Designing a minibinder for glutaredoxin-related protein 5

The surface this binder covers is a mostly helical face of mitochondrial glutaredoxin-related protein 5 from Dorylaimia, where a patch of nonpolar side chains is bordered by charged and polar ones. The binder has 63 residues and meets this face with three helices. All structures and outcomes here are computed, and none comes from a binding measurement.

Target sequence: MAKNLPGRLFGKTSAITMFFLPKVKSDKVVAFIKGVPEQPMCGFSKLVVQILDMHGVKFTSFDVLENDSLRRNMKLYSNWPTFPQVFIDGKLVGGADIMLEMHKNKELVQLLEKVGIKSAYSNEEGHLTNMDQVSIDS

Starting binder sequence: MPERLTPENQADADRVYAQIRARQARRIRRAARAGNPELVERYRRLAEGSYDVIREILLRLQQ

Each mutant is made from, and compared with, the best design so far, called the template. Replacements always refer to binder residues.

Q: How does the starting design respond to I57E and L61N, both in helix 3?

A: The pair is predicted to impair binding. In the template, Ile57 lies against the target's Phe44, Ala96, Asp97 and Leu100, and Leu61 against its Glu101. The mutant cannot be placed reliably on the target. A glutamate among nonpolar groups and beside Asp97 is a plausible cause, but the two effects cannot be separated. Neither replacement is kept.

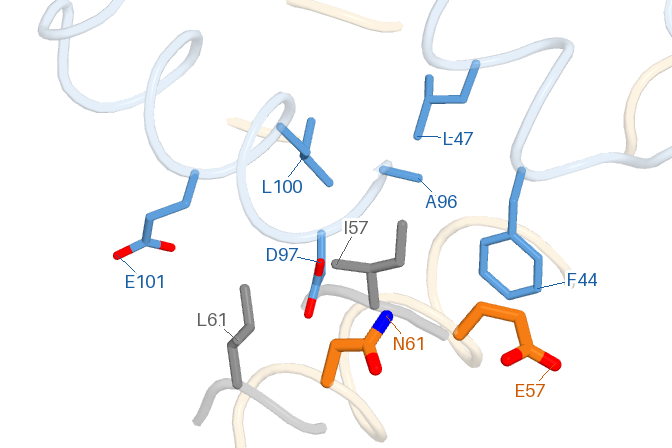
I57E and L61N overlaid on the template's pose near target Phe44, Asp97, Leu100 and Glu101, with old side chains gray, new ones orange and target residues blue. Throughout, dashed lines are the polar contacts of just the one model drawn; a bond that most other predictions lack is treated as absent in the text.

Q: What does V53G do in helix 3?

A: This mutant is expected to be a weaker binder. Val53 covers the target's Gly43, Phe44 and Leu47, and with glycine the binding pose becomes uncertain. Glycine has no side chain to cover that patch and tends to loosen helices, either of which could contribute. Valine stays.

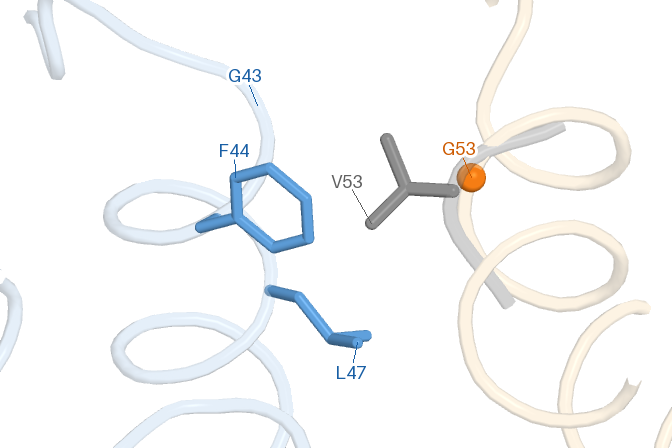
V53G overlaid on the template's pose, with target Gly43, Phe44 and Leu47.

Q: How does R45A, in helix 2, fare?

A: It is predicted to improve binding. Arginine and alanine make the same backbone hydrogen bond to target Lys46, so the contacts do not explain the gain. Removing a positive charge near that lysine may help, as may alanine's preference for helices. R45A joins the template.

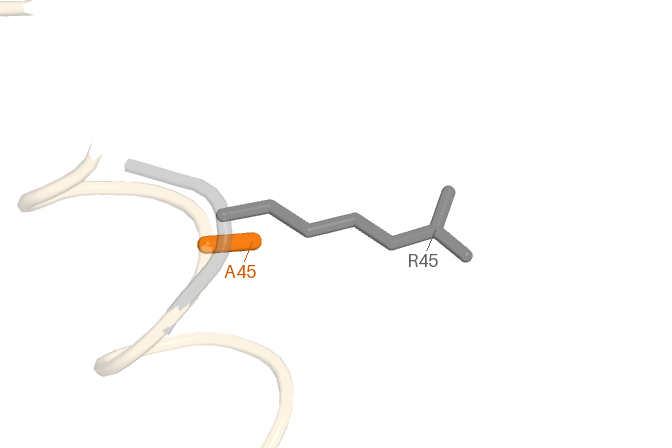
R45A, with no target residue near enough to be drawn.

Q: What happens when R26G in helix 1 is paired with L61I in helix 3?

A: The mutant underperforms in silico. In this template Arg26 only grazes target Ile136, while Leu61 rests against Glu101. No dependable pose emerges for the mutant. Glycine and the β-branched isoleucine both suit helices less well than the residues they replace, so either could be responsible. Both are dropped.

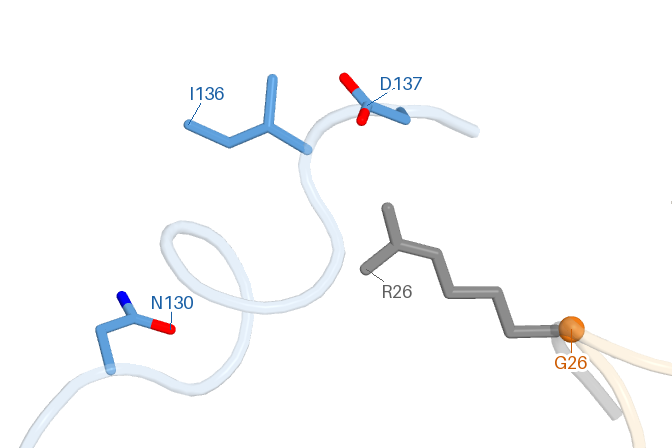
R26G beside target Asn130, Ile136 and Asp137.

Q: What is the effect of E3K, in the loop at the binder's N-terminus?

A: It is predicted to be harmful. Neither glutamate nor lysine makes a lasting contact with the target here, although the binder's Gln19 loses its contact with target Met54. Any effect of the charge reversal is presumably indirect, and the contacts do not show how it arises. Glu3 remains.

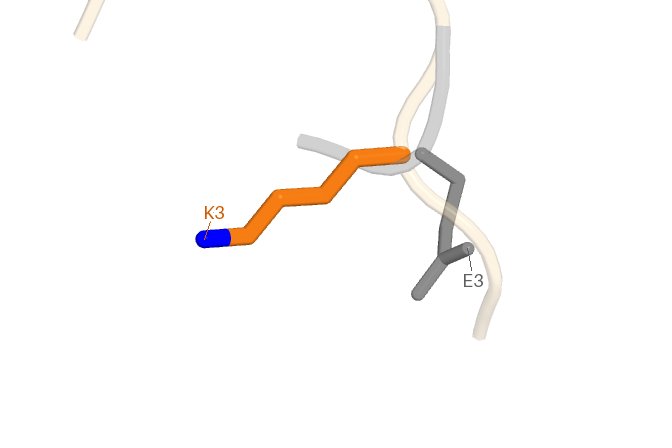
E3K, with no target residue within drawing range.

Q: How does V16Y, in helix 1, compare with the template?

A: It is predicted to bind worse. Val16 nestles against the target's Leu100 and His103, whereas the tyrosine mutant has no clearly defined pose. The large ring is probably too bulky for this spot, and the replacement is discarded.

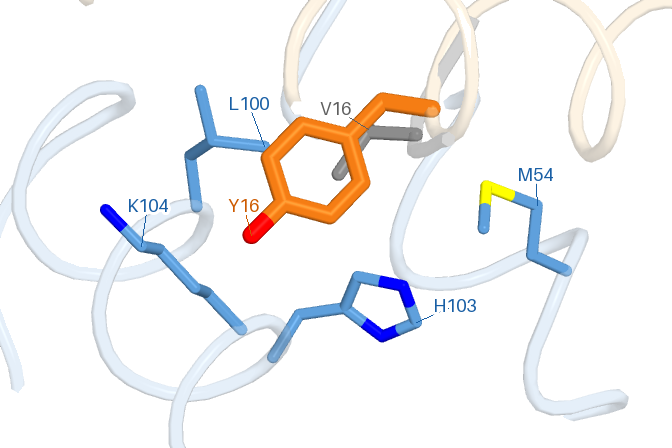
V16Y among target Met54, Leu100, His103 and Lys104.

Q: What comes of D12K in helix 1 together with S50A in helix 3?

A: The mutant is expected to be a much weaker binder. In the template, Asp12 forms a salt bridge with target Lys104, and Ser50 donates or accepts a hydrogen bond with target Gln50. The mutant's position on the target is unresolved. Lysine would face a like charge and alanine has no hydroxyl for the hydrogen bond, but the share of each is unknown. The template stands.

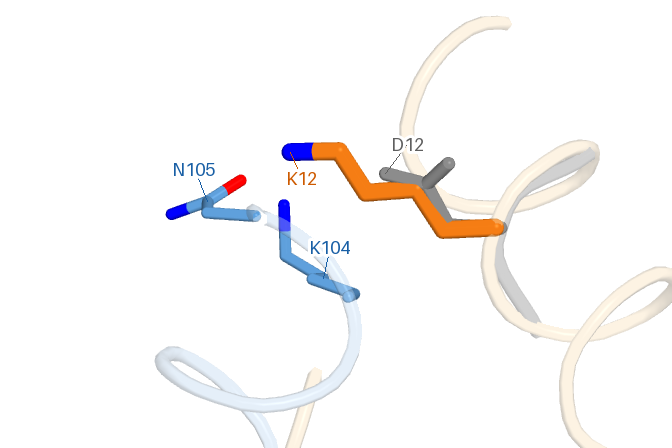
D12K overlaid on the template's pose, with target Lys104 and Asn105.

Q: What does Q19W do in helix 1?

A: It is predicted to impair binding. Gln19 hydrogen-bonds to the target's His103 and touches its Met54 and Tyr121. With tryptophan the modelled arrangement is unreliable. The rigid ring may crowd these neighbours and be unable to reproduce the hydrogen bond. Glutamine is retained.

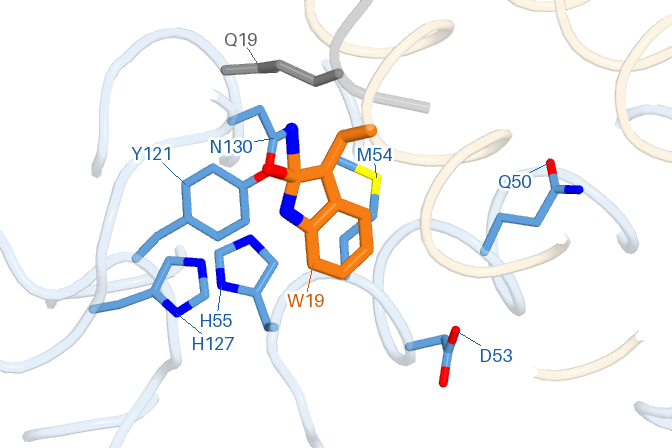
Q19W with target residues including Asp53, Met54, His55 and Tyr121.

Q: How do V16I in helix 1 and L46M in helix 2 fare together?

A: They are predicted to improve binding greatly. Ile16 keeps valine's contacts with target Leu100 and His103 and also reaches Lys104. Met46, like leucine, touches target Pro40 and makes backbone hydrogen bonds to target Lys46 and Gln50, but it now also lies along that lysine. The binder's Ala45 loses its backbone hydrogen bond. Both new side chains seem to cover a little more surface while staying nonpolar, though neither can be credited alone. Both enter the template.

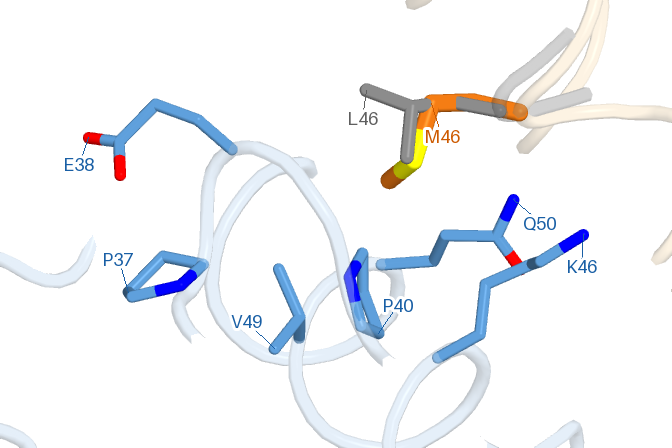
L46M with target Pro37, Glu38, Pro40, Lys46, Val49 and Gln50.

Q: What is the outcome of R23F, in helix 1?

A: The mutant outperforms the template in silico. Arg23 lies against the target's Asp53 and Met54 and forms a salt bridge with the aspartate. Phenylalanine gives up the bridge but touches both residues. Elsewhere in the binder, Ala45 regains its backbone hydrogen bond to target Lys46, and Met46 reaches target Val49. Aromatic rings pair well with methionine, which may outweigh the lost charge pair. R23F is carried forward.

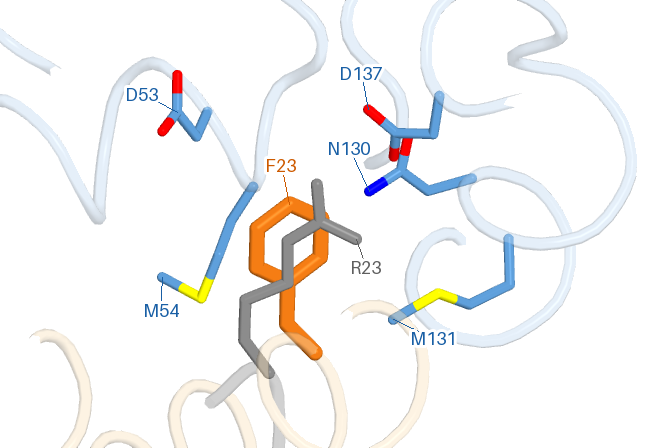
R23F with target Asp53, Met54, Asn130, Met131 and Asp137.

Q: How does the template respond to D12G, in helix 1?

A: The replacement is predicted to be harmless, with no clear gain. In this template Asp12 touches target Lys104 without a salt bridge, and glycine only brushes it. The aspartate therefore seems dispensable here, which suggests that the earlier D12K and S50A result involves more than its loss. Asp12 stays.

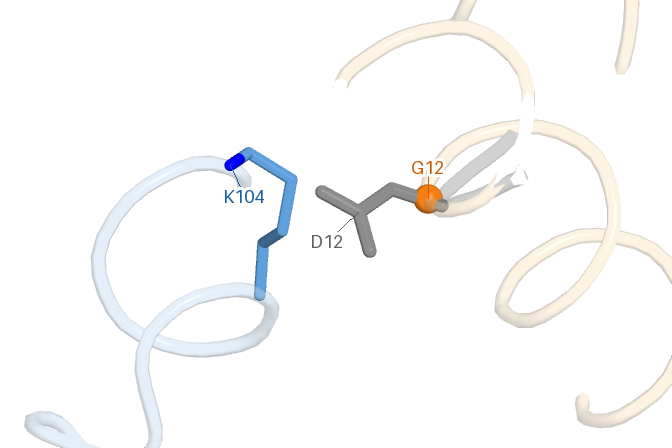
D12G beside target Lys104.

Q: What does I54V do in helix 3?

A: The mutant is predicted to bind about as well as the template. Valine, like isoleucine, meets the target's Leu47 and Leu100. In helix 1, Ile16, Gln19 and Ile20 lose contact with target His103, Tyr121 and Gln50, respectively, at no evident cost. A slightly smaller nonpolar side chain appears sufficient, but the template keeps Ile54.

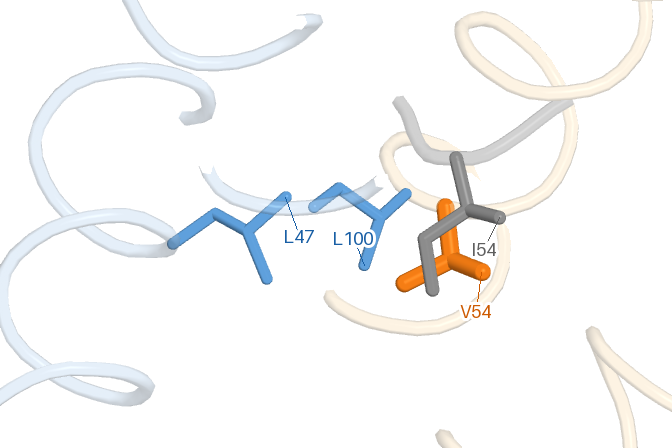
I54V with target Leu47 and Leu100.

Q: What is the effect of E56M, in helix 3?

A: It performs on a par with the template in silico. Glu56 makes only glancing contact with target Phe44, whereas methionine settles against the ring. The pairing is chemically reasonable, yet an added contact need not yield a better design. It is not adopted.

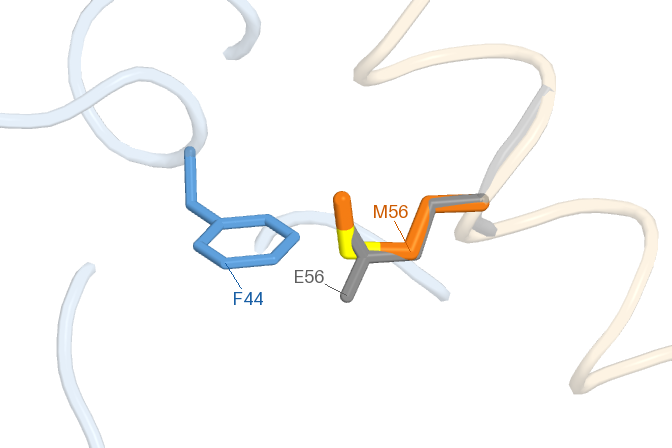
E56M next to target Phe44.

Q: How do I20M and R26V, both in helix 1, fare?

A: Together they are predicted to be harmless. Met20 keeps isoleucine's contacts with target Gln50 and Met54 and extends to Leu47. Arg26 in this template touches target Met131 and forms a salt bridge with Asp132, while valine only skims Asp132 and Ile136. A gain may offset a loss, or both changes may matter little. Neither is kept.

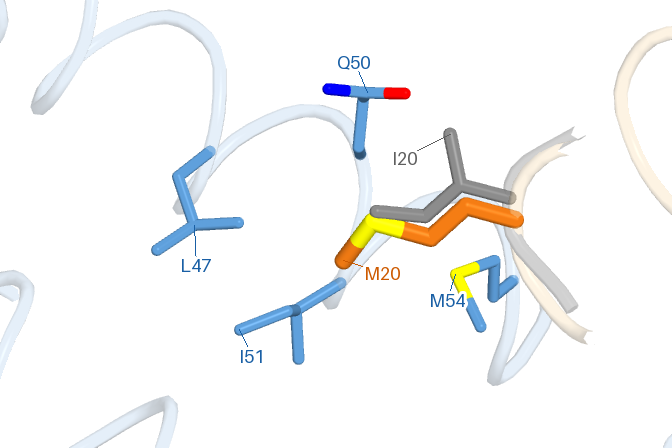
I20M with target Leu47, Gln50, Ile51 and Met54.

Q: What happens with I16R in helix 1 and E56D in helix 3?

A: The mutant is predicted to bind far worse. Ile16 fits against the target's Leu100, His103 and Lys104, while Glu56 hardly meets its Phe44. The mutant yields no trustworthy pose. Arginine is the likelier cause, since it brings a long, positive side chain to a snug site beside a lysine, but aspartate could also weaken helix 3. Both are set aside.

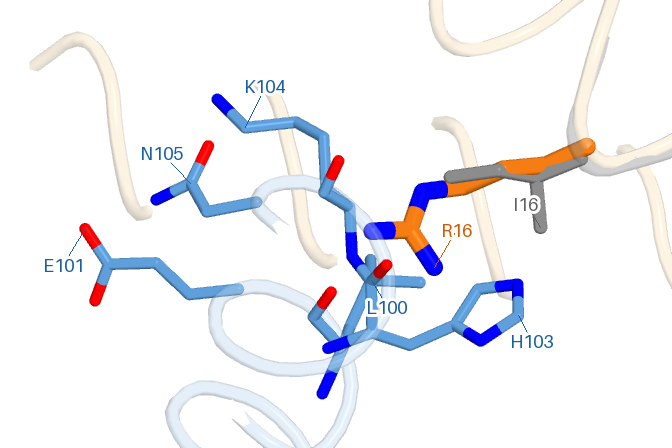
I16R overlaid on the template's pose, with target residues including Leu100, His103 and Lys104.

Q: How does I20V, in helix 1, compare?

A: It is expected to leave binding about the same. Ile20 touches the target's Gln50 and Met54, and the shorter valine reaches only Met54. The glutamine contact apparently contributes little. The template is unchanged.

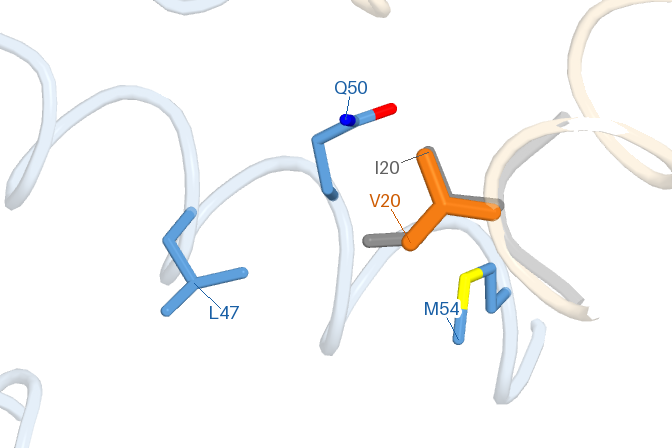
I20V with target Leu47, Gln50 and Met54.

Q: What does R26E do in helix 1?

A: It is predicted to be harmless. Arginine's contact with target Met131 and its salt bridge to Asp132 disappear, and glutamate finds no regular partner. Tolerance of a charge reversal suggests that this bridge adds little, in keeping with the mutant carrying R26V. Arg26 remains.

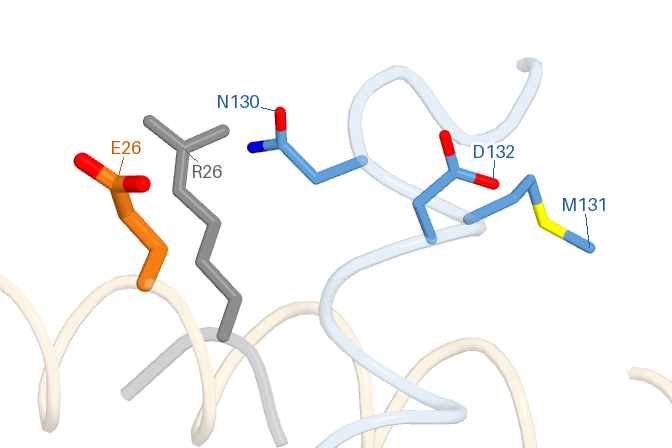
R26E near target Asn130, Met131 and Asp132.

Q: What comes of I16E, in helix 1?

A: The mutant underperforms by a wide margin in silico. Glutamate still touches target Leu100 and Lys104 and now hydrogen-bonds to His103. However, the binder's Gln19 loses contact with target Tyr121, and its Leu58 with target Leu100. The new hydrogen bond probably cannot repay the cost of putting a charge against a nonpolar surface. Isoleucine stays.

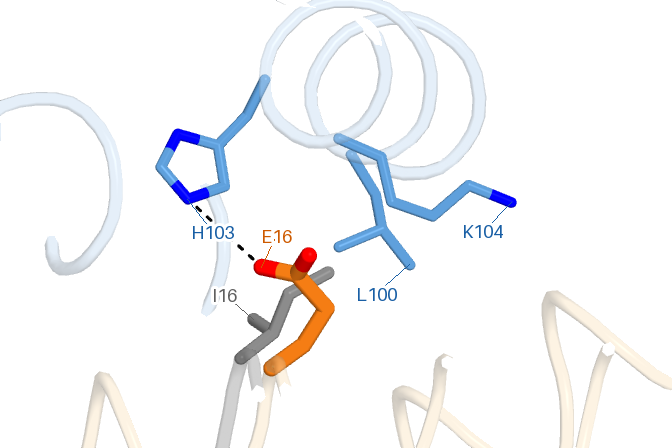
I16E with target Leu100, His103 and Lys104.

The best design overall is the template carrying V16I, R23F, R45A and L46M. It is expected to be a much stronger binder than the starting design, and its interface is modelled with confidence.

Final binder sequence: MPERLTPENQADADRIYAQIRAFQARRIRRAARAGNPELVERYRAMAEGSYDVIREILLRLQQ

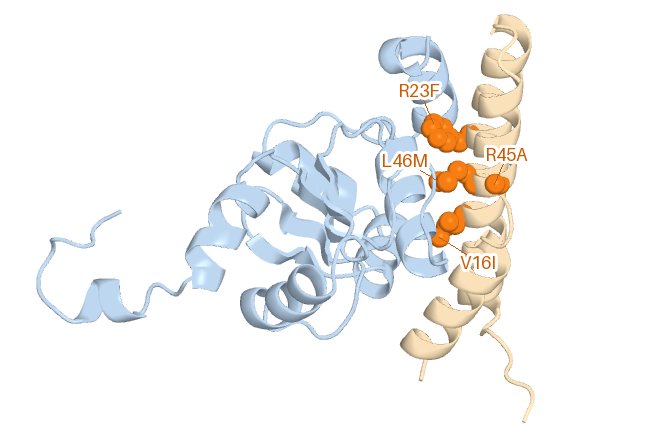
The final complex, with the target pale blue, the binder pale orange and the side chains that differ from the start as orange spheres.

The predictions favor a binder that covers the target's Phe44, Leu47, Met54 and Leu100 with well-fitted nonpolar side chains. In helix 3, Val53, Ile54 and Ile57 do this, with valine also acceptable at 54. In helix 1, position 16 suits a compact, branched hydrophobic residue, position 20 accepts isoleucine or valine, and position 23 prefers phenylalanine to arginine. In helix 2, alanine is favored at 45, and methionine at 46 is favored as a partner to Ile16, the two having been tried only together.

Around this core, the predictions support keeping the binder's Gln19 for its hydrogen bond to target His103 and, less certainly, its Ser50 for the bond to target Gln50. Binder positions 12, 26 and 56 each tolerate a very different side chain, so their contacts seem secondary. The changes to avoid are a charge or a large ring at 16, tryptophan at 19, glycine at 53 and lysine at 3. Glutamate at 57 and lysine at 12 also look unfavorable, though each is seen only alongside another replacement.